Researcher: The target is a phage protein from Staphylococcus: MSNQDLFDELEKKSYKLEDIFTKEEIKKYKAEDQLRAGKTQYVETGKDTATLYLSSAYTKTIAALGAGAISVISALTGGLVGAGVGGFLGSIAASNIDTSKGIYIKLKTKKNAAGEYVLTGEKWGYQ

The starting nanobody, numbered sequentially along its chain, is: DVQLVESGGGSVQAGGSLRLSCAASGKTFSDYQRGWFRQAPGKEREGVAAGTPFSTLRYYADSVKGRFTVSLDNAENTVYLQMNSLKPEDTALYYCAARRNNGAISLRPEGYDYWGQGTQVTVSS

Here is the predicted structure of the unmutated complex.
């Protein structure tokens, strides 16, 4: 999941990048993609647990869109990170976060009311 | 035409093992969750195992946990069910199915859009 992939998905969903990022930030994030080492990655940590690491571009997206960022992150993760995380993203956005930093989200699988297994946000922090 | 075709069913004595395969054609299911279901005579179709190609997360009915393992081979567009320590109550027609990934994984047949015709598994005591 590159910063360019995020930008492409945001534009596909009709968001304007300049409403979320400055021109200088867009340049910086595109250059950051050349480093290849994961500022953004999904890592399984146990049978029912995982950690999602998100670059600061994703942090700014969450701050701008709140729970609405879930449609973007869901598309970029192939739906793996979906409806069970949206409210958690909203709570992150409400928490006066430092958007110059990437974050991590600790995820756990829980059963929803329909009897389905969904990854659910448990805890977050800065990378 | 989209087809899911199960194979590997058969008869086995209790305690035995079988490996089911489900080969897909006519569509790539690399971004779908894949599930195994079974139906015994006089019973409702029940979910057995499901998984997603995006992680190693797998979910099992309580009745098969520790005995059955679902695995996915995206390169071959195929999903497998390894069934160990088989019991007579595992006797059923086994179906594979595919569901569009929506951030939730289900052992319920509702919402699965593509289904195979089934392969019979018979476990004798």
């Amino acid at each position: 999941m590159s910063n360019q992939d995020l930008f492409d998905e945001l534009e596909k969903k009709s968001y304007k990048l300049e409403d979320i990022f400055t021109k200088e930030e867009i340049k910086k994030y595109k250059a950051e993609d050349q480093l290849r080492a994961g500022k953004t990655q999904y890592v399984e940590t146990g049978k029912d647990t995982a950690t999602l690491y998100l670059s600061s571009a994703y942090t700014k997206t969450i701050a701008a869109l709140g729970a609405g960022a879930i449609s973007v992150i869901s598309a970029l993760t192939g739906g793996l990170v979906g409806a069970g995380v949206g409210g958690f993203l909203g709570s992150i956005a409400a928490s006066n976060i430092d958007t110059s930093k990437g974050i991590y989200i600790k995820l756990k699988t829980k059963k929803n009311a329909a009897g389905e297994y969904v990854l659910t946000g448990e805890k977050w922090g800065y990378q | 035409d989209v087809q899911l075709v199960e194979s590997g069913g058969g008869s086995v004595q209790a305690g035995g093992s079988l490996r089911l395969s489900c080969a897909a054609s006519g569509k790539t299911f690399s971004d779908y969750q894949r599930g195994w279901f079974r139906q015994a005579p006089g019973k409702e179709r029940e979910g057995v195992a499901a998984g997603t190609p995006f992680s190693t997360l797998r979910y099992y009915a309580d009745s098969v946990k520790g005995r059955f393992t679902v695995s996915l081979d995206n390169a071959e567009n195929t999903v497998y069910l390894q069934m160990n320590s088989l019991k007579p109550e595992d006797t059923a027609l086994y179906y594979c199915a595919a569901r569009r990934n929506n951030g939730a994984i289900s052992l319920r047949p509702e919402g699965y859009d593509y289904w195979g015709q089934g392969t019979q598994v018979t476990v004798s005591s």

Modeller: All structures and outcomes here are computed predictions, plausible but unverified by measurement.

Researcher: The first round edits the binder's CDR2 with Y59D. Would passing over it mean missing a better binder?

Modeller: No, predicted binding declines. Y59 hydrogen-bonds to target T109 and rests against both T109 and Y117. Aspartate replaces that broad ring with a short, charged group, which probably cannot do the same job. The variant has no reliable placement on the target, so its contacts are unknown. The starting design remains the baseline.

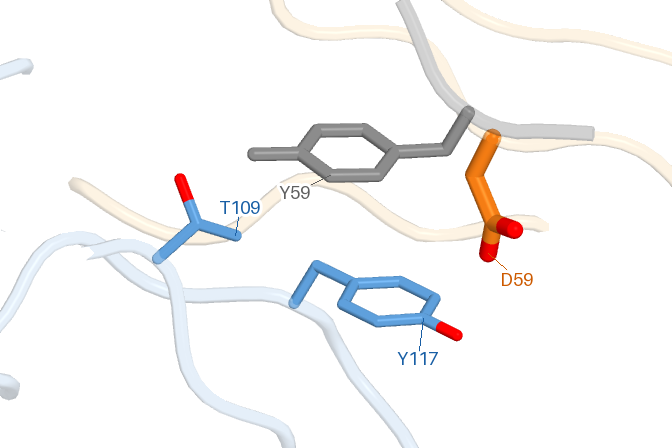
Y59D is shown beside target T109 and Y117, with the old side chain gray, the new one orange and target residues blue. These views use one predicted model apiece and draw its polar contacts as dashes; the discussion ignores those that don't recur across predictions.

Researcher: Is complex formation favoured or disfavoured by T52P, also in CDR2?

Modeller: Strongly favoured, in the prediction. T52 only grazes L80 in a target loop, whereas proline settles against it, although binder F54 loses its contact with target G78. Proline's compact, nonpolar ring suits a leucine neighbour, and its restricted backbone may also steady CDR2. T52P joins the baseline.

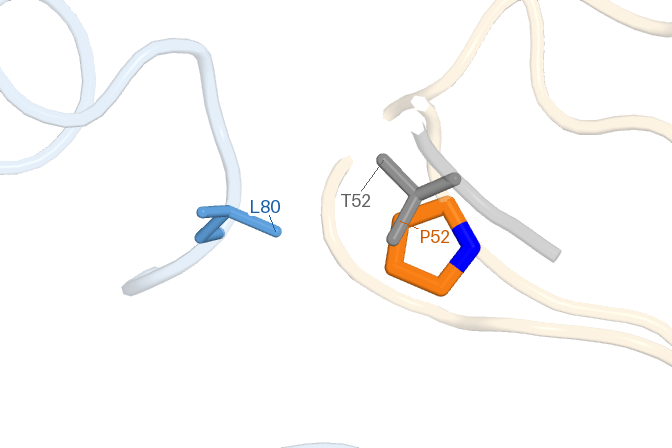
T52P is shown with target L80.

Researcher: Would L57F leave the nanobody binding any differently from that baseline?

Modeller: Yes, it is expected to bind more strongly. At this CDR2 position, leucine touches target D48 and L119. Phenylalanine keeps both and also reaches E44, K47, T49 and A50. A wide, flat ring seems to cover this target loop and its flanking strands more fully. L57F is carried forward.

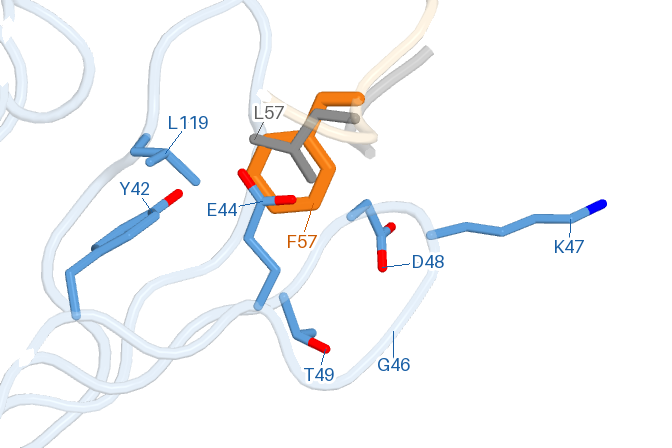
L57F is shown among target Y42, E44, G46, K47, D48, T49 and L119.

Researcher: The next round combines R34M, P53V, F54S and A104S. Is that better, worse or a tie?

Modeller: Better, as modelled, and all four enter the baseline. Position 34 in CDR1 has no stable target contact before or after. In CDR2, V53 gives up proline's faint touch on target L80, while S54 brushes it as phenylalanine does. In CDR3, A104 rests on target E116, whereas serine only skims E116, Y117 and V118.

Elsewhere, binder D31 now meets target G78, binder N101 meets target G79, and binder N102 forms a backbone hydrogen bond with that glycine. Binder S55 loses target L80, and F57 loses target A50 and L119. A closer fit to the glycine loop may explain the gain, but no single edit can take the credit.

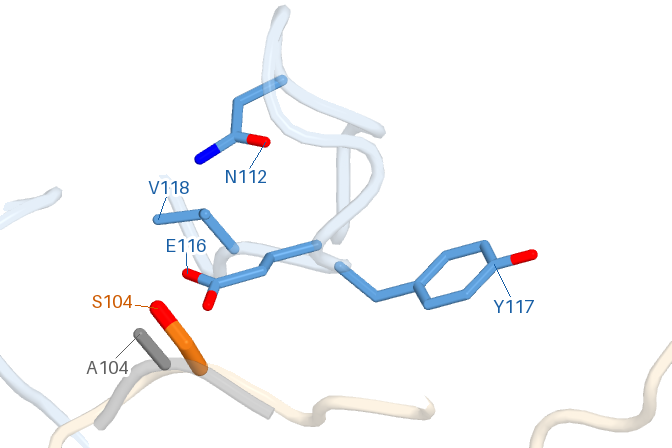
A104S is shown with target N112, E116, Y117 and V118.

Researcher: Would swapping the baseline for the P52L variant improve our hit?

Modeller: No, it is a predicted setback, so proline stays. Leucine still lies against target L80, and binder R99 and S104 even gain polar contacts with target E116. However, binder D31, N101 and N102 lose their recently gained contacts with target G78 and G79. This suggests that proline contributes loop shape as well as a nonpolar surface.

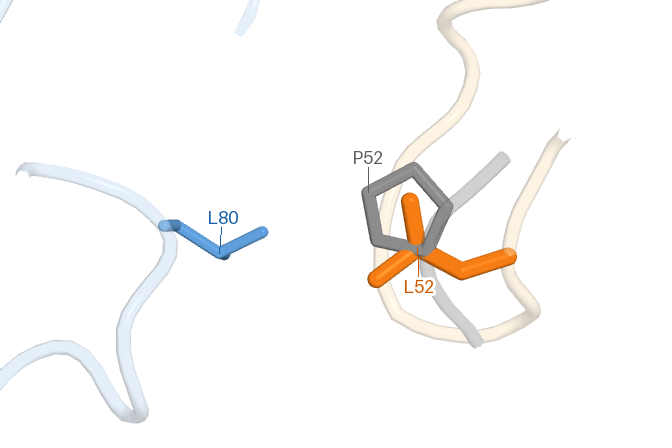
P52L is shown beside target L80.

Researcher: Which label fits F57Y: beneficial, detrimental or neutral?

Modeller: Detrimental, by a large computed margin. The ring leaves target E44 and the K47 to T49 stretch for L80 and L119, and the tyrosine hydrogen-bonds to target T109. The binder shifts, losing the S55 bond to target E44 and the P52 contact with L80. The added hydroxyl may fit poorly where phenylalanine sits, and a new hydrogen bond apparently does not repay the rearrangement.

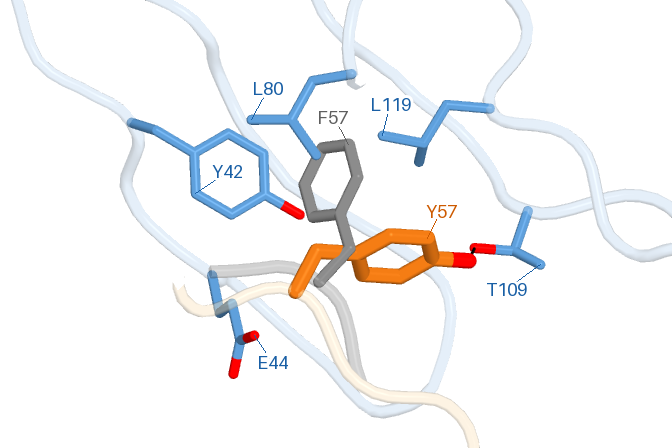
F57Y is shown with target Y42, E44, L80, T109 and L119, with the old binder overlaid on the new pose.

Researcher: Would leaving I105M, in CDR3, off the panel mean missing a better binder?

Modeller: No, predicted binding falls sharply. I105 pairs its backbone with that of Y117 in a target strand, while the methionine variant cannot be placed with confidence. Isoleucine branches near the backbone and favours an extended chain, which might support that pairing, but there are no dependable new contacts to explain the loss.

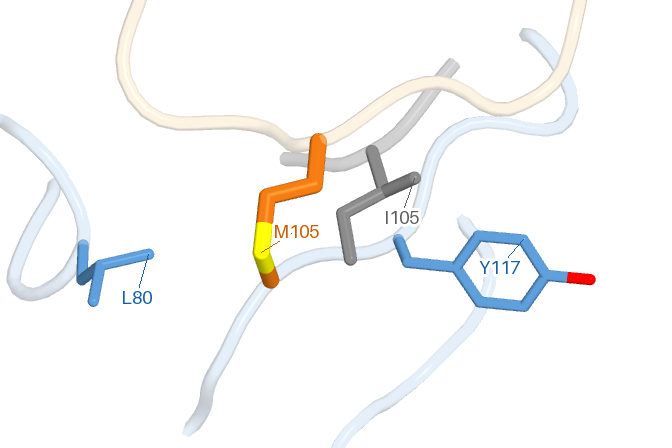
I105M is shown with target L80 and Y117.

Researcher: Does F57D favour or disfavour forming the complex?

Modeller: It heavily disfavours it in the model. The binder adopts a different pose, with aspartate only glancing off target K39 and Q41. The edit removes the ring and introduces a negative charge at a position that faces target E44 and D48, so lost packing and repulsion are both plausible causes.

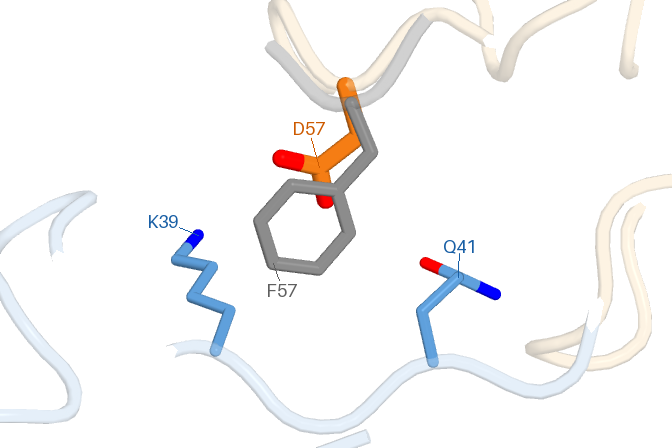
F57D is shown near target K39 and Q41, with the old binder overlaid on the new pose.

Researcher: Would S54G, Y59H, I105F and S106N together change how the nanobody binds?

Modeller: Yes, it is predicted to bind far more weakly. H59 keeps target Y117 but loses tyrosine's packing and hydrogen bond with T109. In CDR3, N106 only brushes target E116, where serine sits snugly. F105 retains the backbone bond and adds contact with target T109 and Y117, while G54, like serine, hardly meets target L80. The losses at 59 and 106 may matter, but the edits cannot be separated.

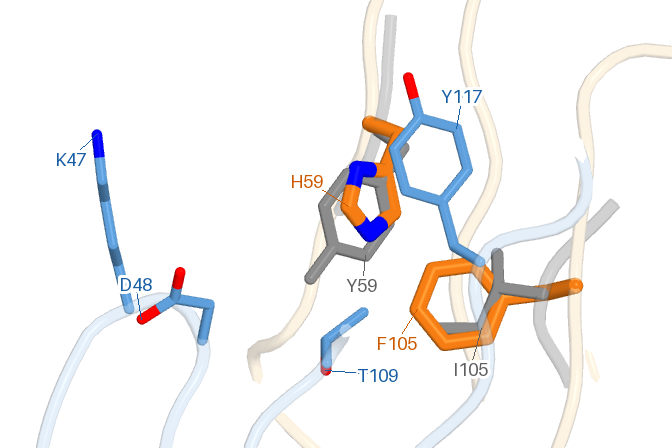
Y59H and I105F are shown with target K47, D48, T109 and Y117.

Researcher: How would you tag S55G, T56P, F57L and S104A together: better, worse or tie?

Modeller: Worse, and greatly so in the prediction. Binder S55 and T56 both hydrogen-bond to target E44, and glycine and proline lose those bonds. The pose shifts, with G55 skimming target L76 to G78, P56 against target M1, Y42 and T77, and L57 against target Y42, L80 and L119. A104 regains target E116, but binder N101 and N102 lose contacts with target G79. Releasing E44 is a likely contributor, though this round does not isolate it.

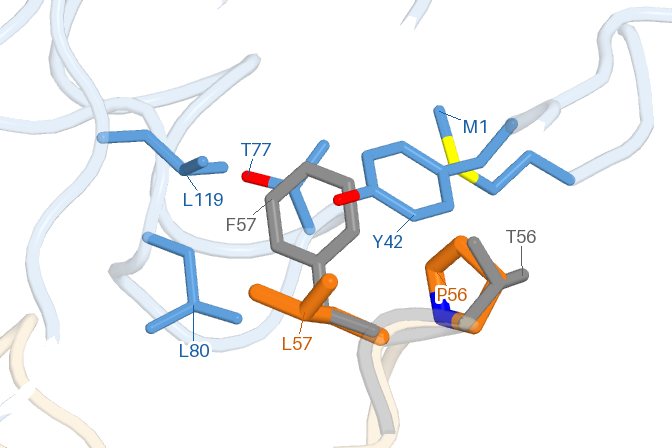
F57L and T56P are shown with target M1, Y42, T77, L80 and L119, with the old binder overlaid on the new pose.

Researcher: Would replacing the baseline with the Y59A variant be an improvement?

Modeller: No, the model calls it a step back. Alanine still touches target Y117 but no longer engages T109. Binder N102 and G103 also lose backbone bonds to target G79 and L119, respectively, and extra packing by binder S55 and F57 does not compensate. Since alanine is uncharged, losing tyrosine's reach and hydroxyl seems costly even without aspartate's charge.

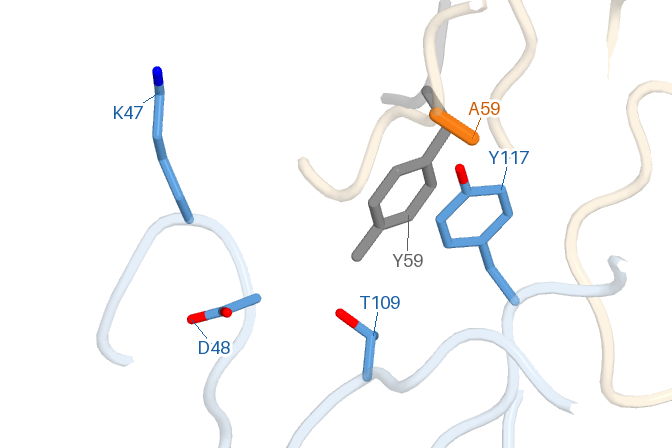
Y59A is shown beside target K47, D48, T109 and Y117.

Researcher: Is P52I beneficial, detrimental or neutral?

Modeller: Severely detrimental to predicted binding. Proline rests on target L80, but isoleucine finds no lasting contact. Binder D31 leaves target G78, and the backbone bonds from N102 to target G79 and G103 to target L119 disappear, although S104 engages target E116. As with leucine, a larger hydrophobic residue fails to substitute, perhaps because proline's ring helps position the neighbouring loops.

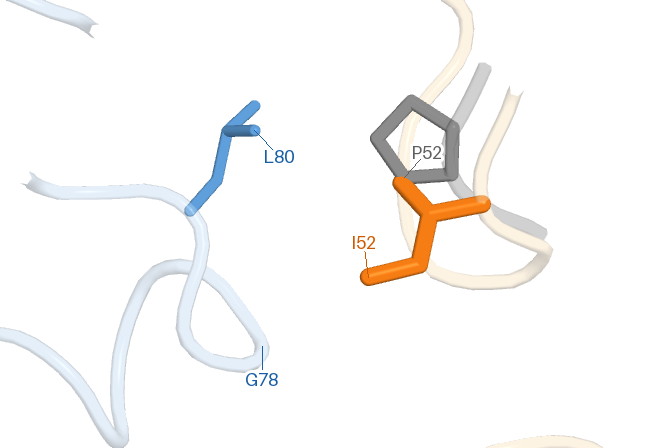
P52I is shown with target G78 and L80.

Researcher: If we skip T56P on its own, do we miss a better binder?

Modeller: No, expected binding drops steeply. T56 hydrogen-bonds to target E44 through both its backbone and its side chain, and proline has neither an amide hydrogen nor a hydroxyl to donate. It moves against target M1 and Y42 as the pose shifts, and binder S55 and F57 lose E44 too. The ring that suits position 52 appears to remove an anchor here.

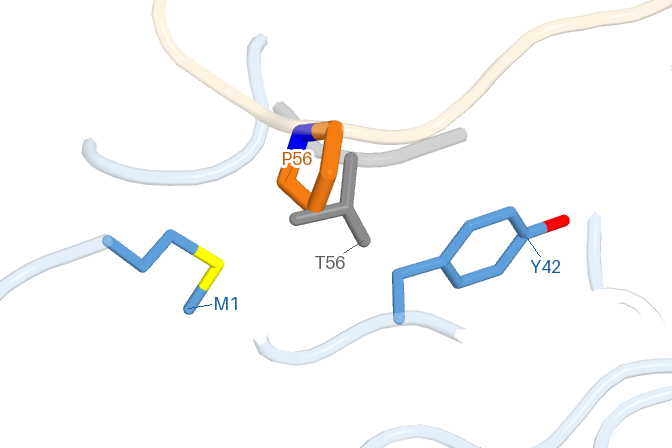
T56P is shown with target M1 and Y42, with the old binder overlaid on the new pose.

Researcher: Is complex formation favoured or disfavoured by S104Y?

Modeller: Neither; it is predicted to be about the same, so the baseline keeps serine. Tyrosine turns light touches on target E116 and V118 into fuller packing, while binder D31 loses target G78. There seems to be room for a large side chain, but filling it brings no clear gain.

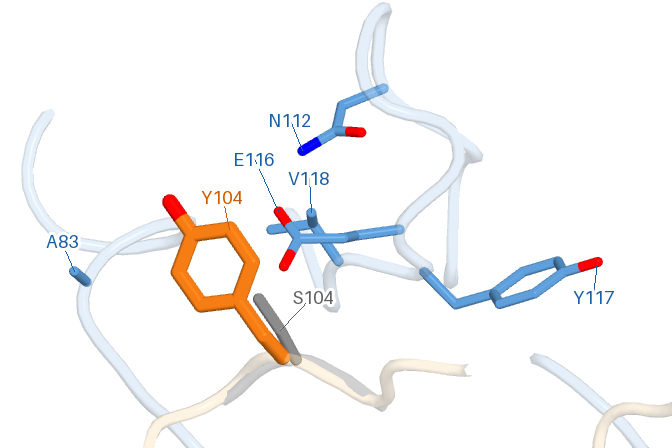
S104Y is shown among target A83, N112, E116, Y117 and V118.

Researcher: Would D31N, N101Q, S104T and I105Y together bind any differently from the baseline?

Modeller: Yes, more weakly, as computed. In CDR1, N31 has a looser contact with target G78 than aspartate does. Q101 keeps the hydrogen bond to that glycine's backbone and spreads across target G78 to L80. T104 leans on target E116 and V118, and Y105 adds packing to its backbone bond with target Y117. Binder S55, however, loses its bond to target E44. That may outweigh the added packing, but the responsible edit is unclear.

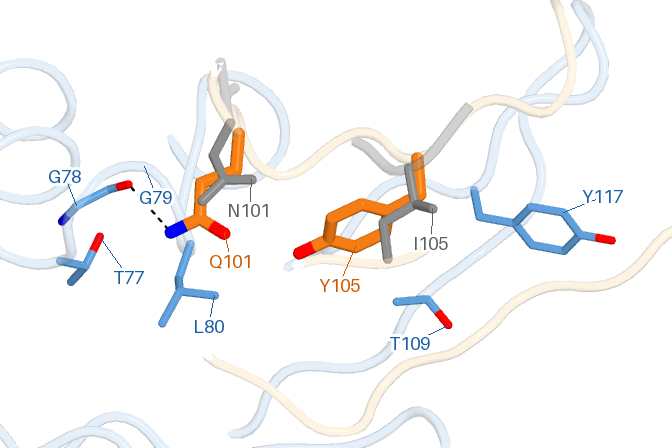
N101Q and I105Y are shown with target T77, G78, G79, L80, T109 and Y117.

Researcher: Better, worse or a tie for Y59N, N101F, S104G and S106T together?

Modeller: Much worse, by prediction. N59 keeps target Y117 but loses T109. F101 covers target G78 to L80, yet its ring cannot supply asparagine's hydrogen bond to the G78 backbone. G104 makes only faint contacts, and T106 stays against target E116. Binder D31, P52 and N102 also lose their holds on the target's glycine loop. Lost hydrogen bonds plausibly contribute, though no single edit can be blamed.

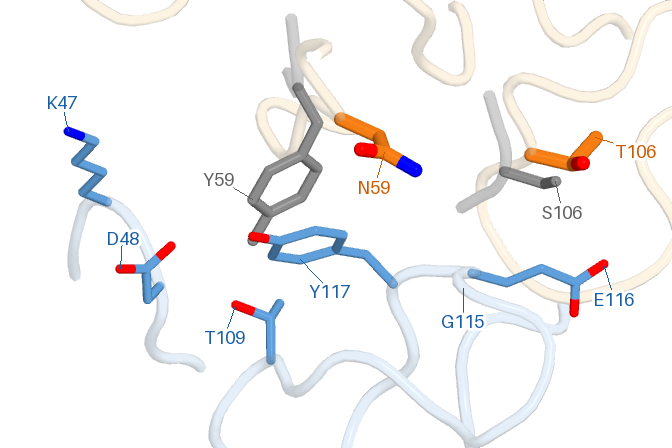
Y59N and S106T are shown with target K47, D48, T109, G115, E116 and Y117.

Researcher: Which design comes out best overall?

Modeller: The one carrying R34M, T52P, P53V, F54S, L57F and A104S. It is predicted to bind far better than the start, with a confidently modelled interface. Its sequence is: DVQLVESGGGSVQAGGSLRLSCAASGKTFSDYQMGWFRQAPGKEREGVAAGPVSSTFRYYADSVKGRFTVSLDNAENTVYLQMNSLKPEDTALYYCAARRNNGSISLRPEGYDYWGQGTQVTVSS

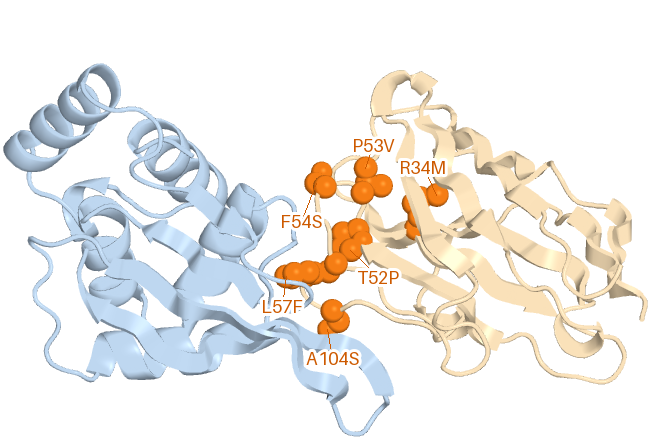
The final complex is shown with the target pale blue, the binder pale orange and the side chains that differ from the start as orange spheres.

Researcher: What does this target want from a binder?

Modeller: In CDR2, the predictions favour proline at 52 against target L80, and small hydrogen-bond donors at 55 and 56 for target E44. They favour phenylalanine at 57 across target E44 and K47 to T49, and tyrosine at 59 reaching target T109 and Y117.

In CDR3, much of the fit runs through the backbone: N102 pairs with target G79, G103 with target G79 and L119, and I105 with target Y117. The preferred design also has a donor at 101 for the target's G78 backbone, D31 from CDR1 against that glycine, and S106 against target E116. Position 104 tolerates either serine or tyrosine.

The predictions argue against larger aliphatic residues at 52, proline at 56, tyrosine or aspartate at 57, short side chains at 59 and methionine at 105. They favour preserving the hydrogen bonds to target E44 and the glycine loop over adding contacts at their expense.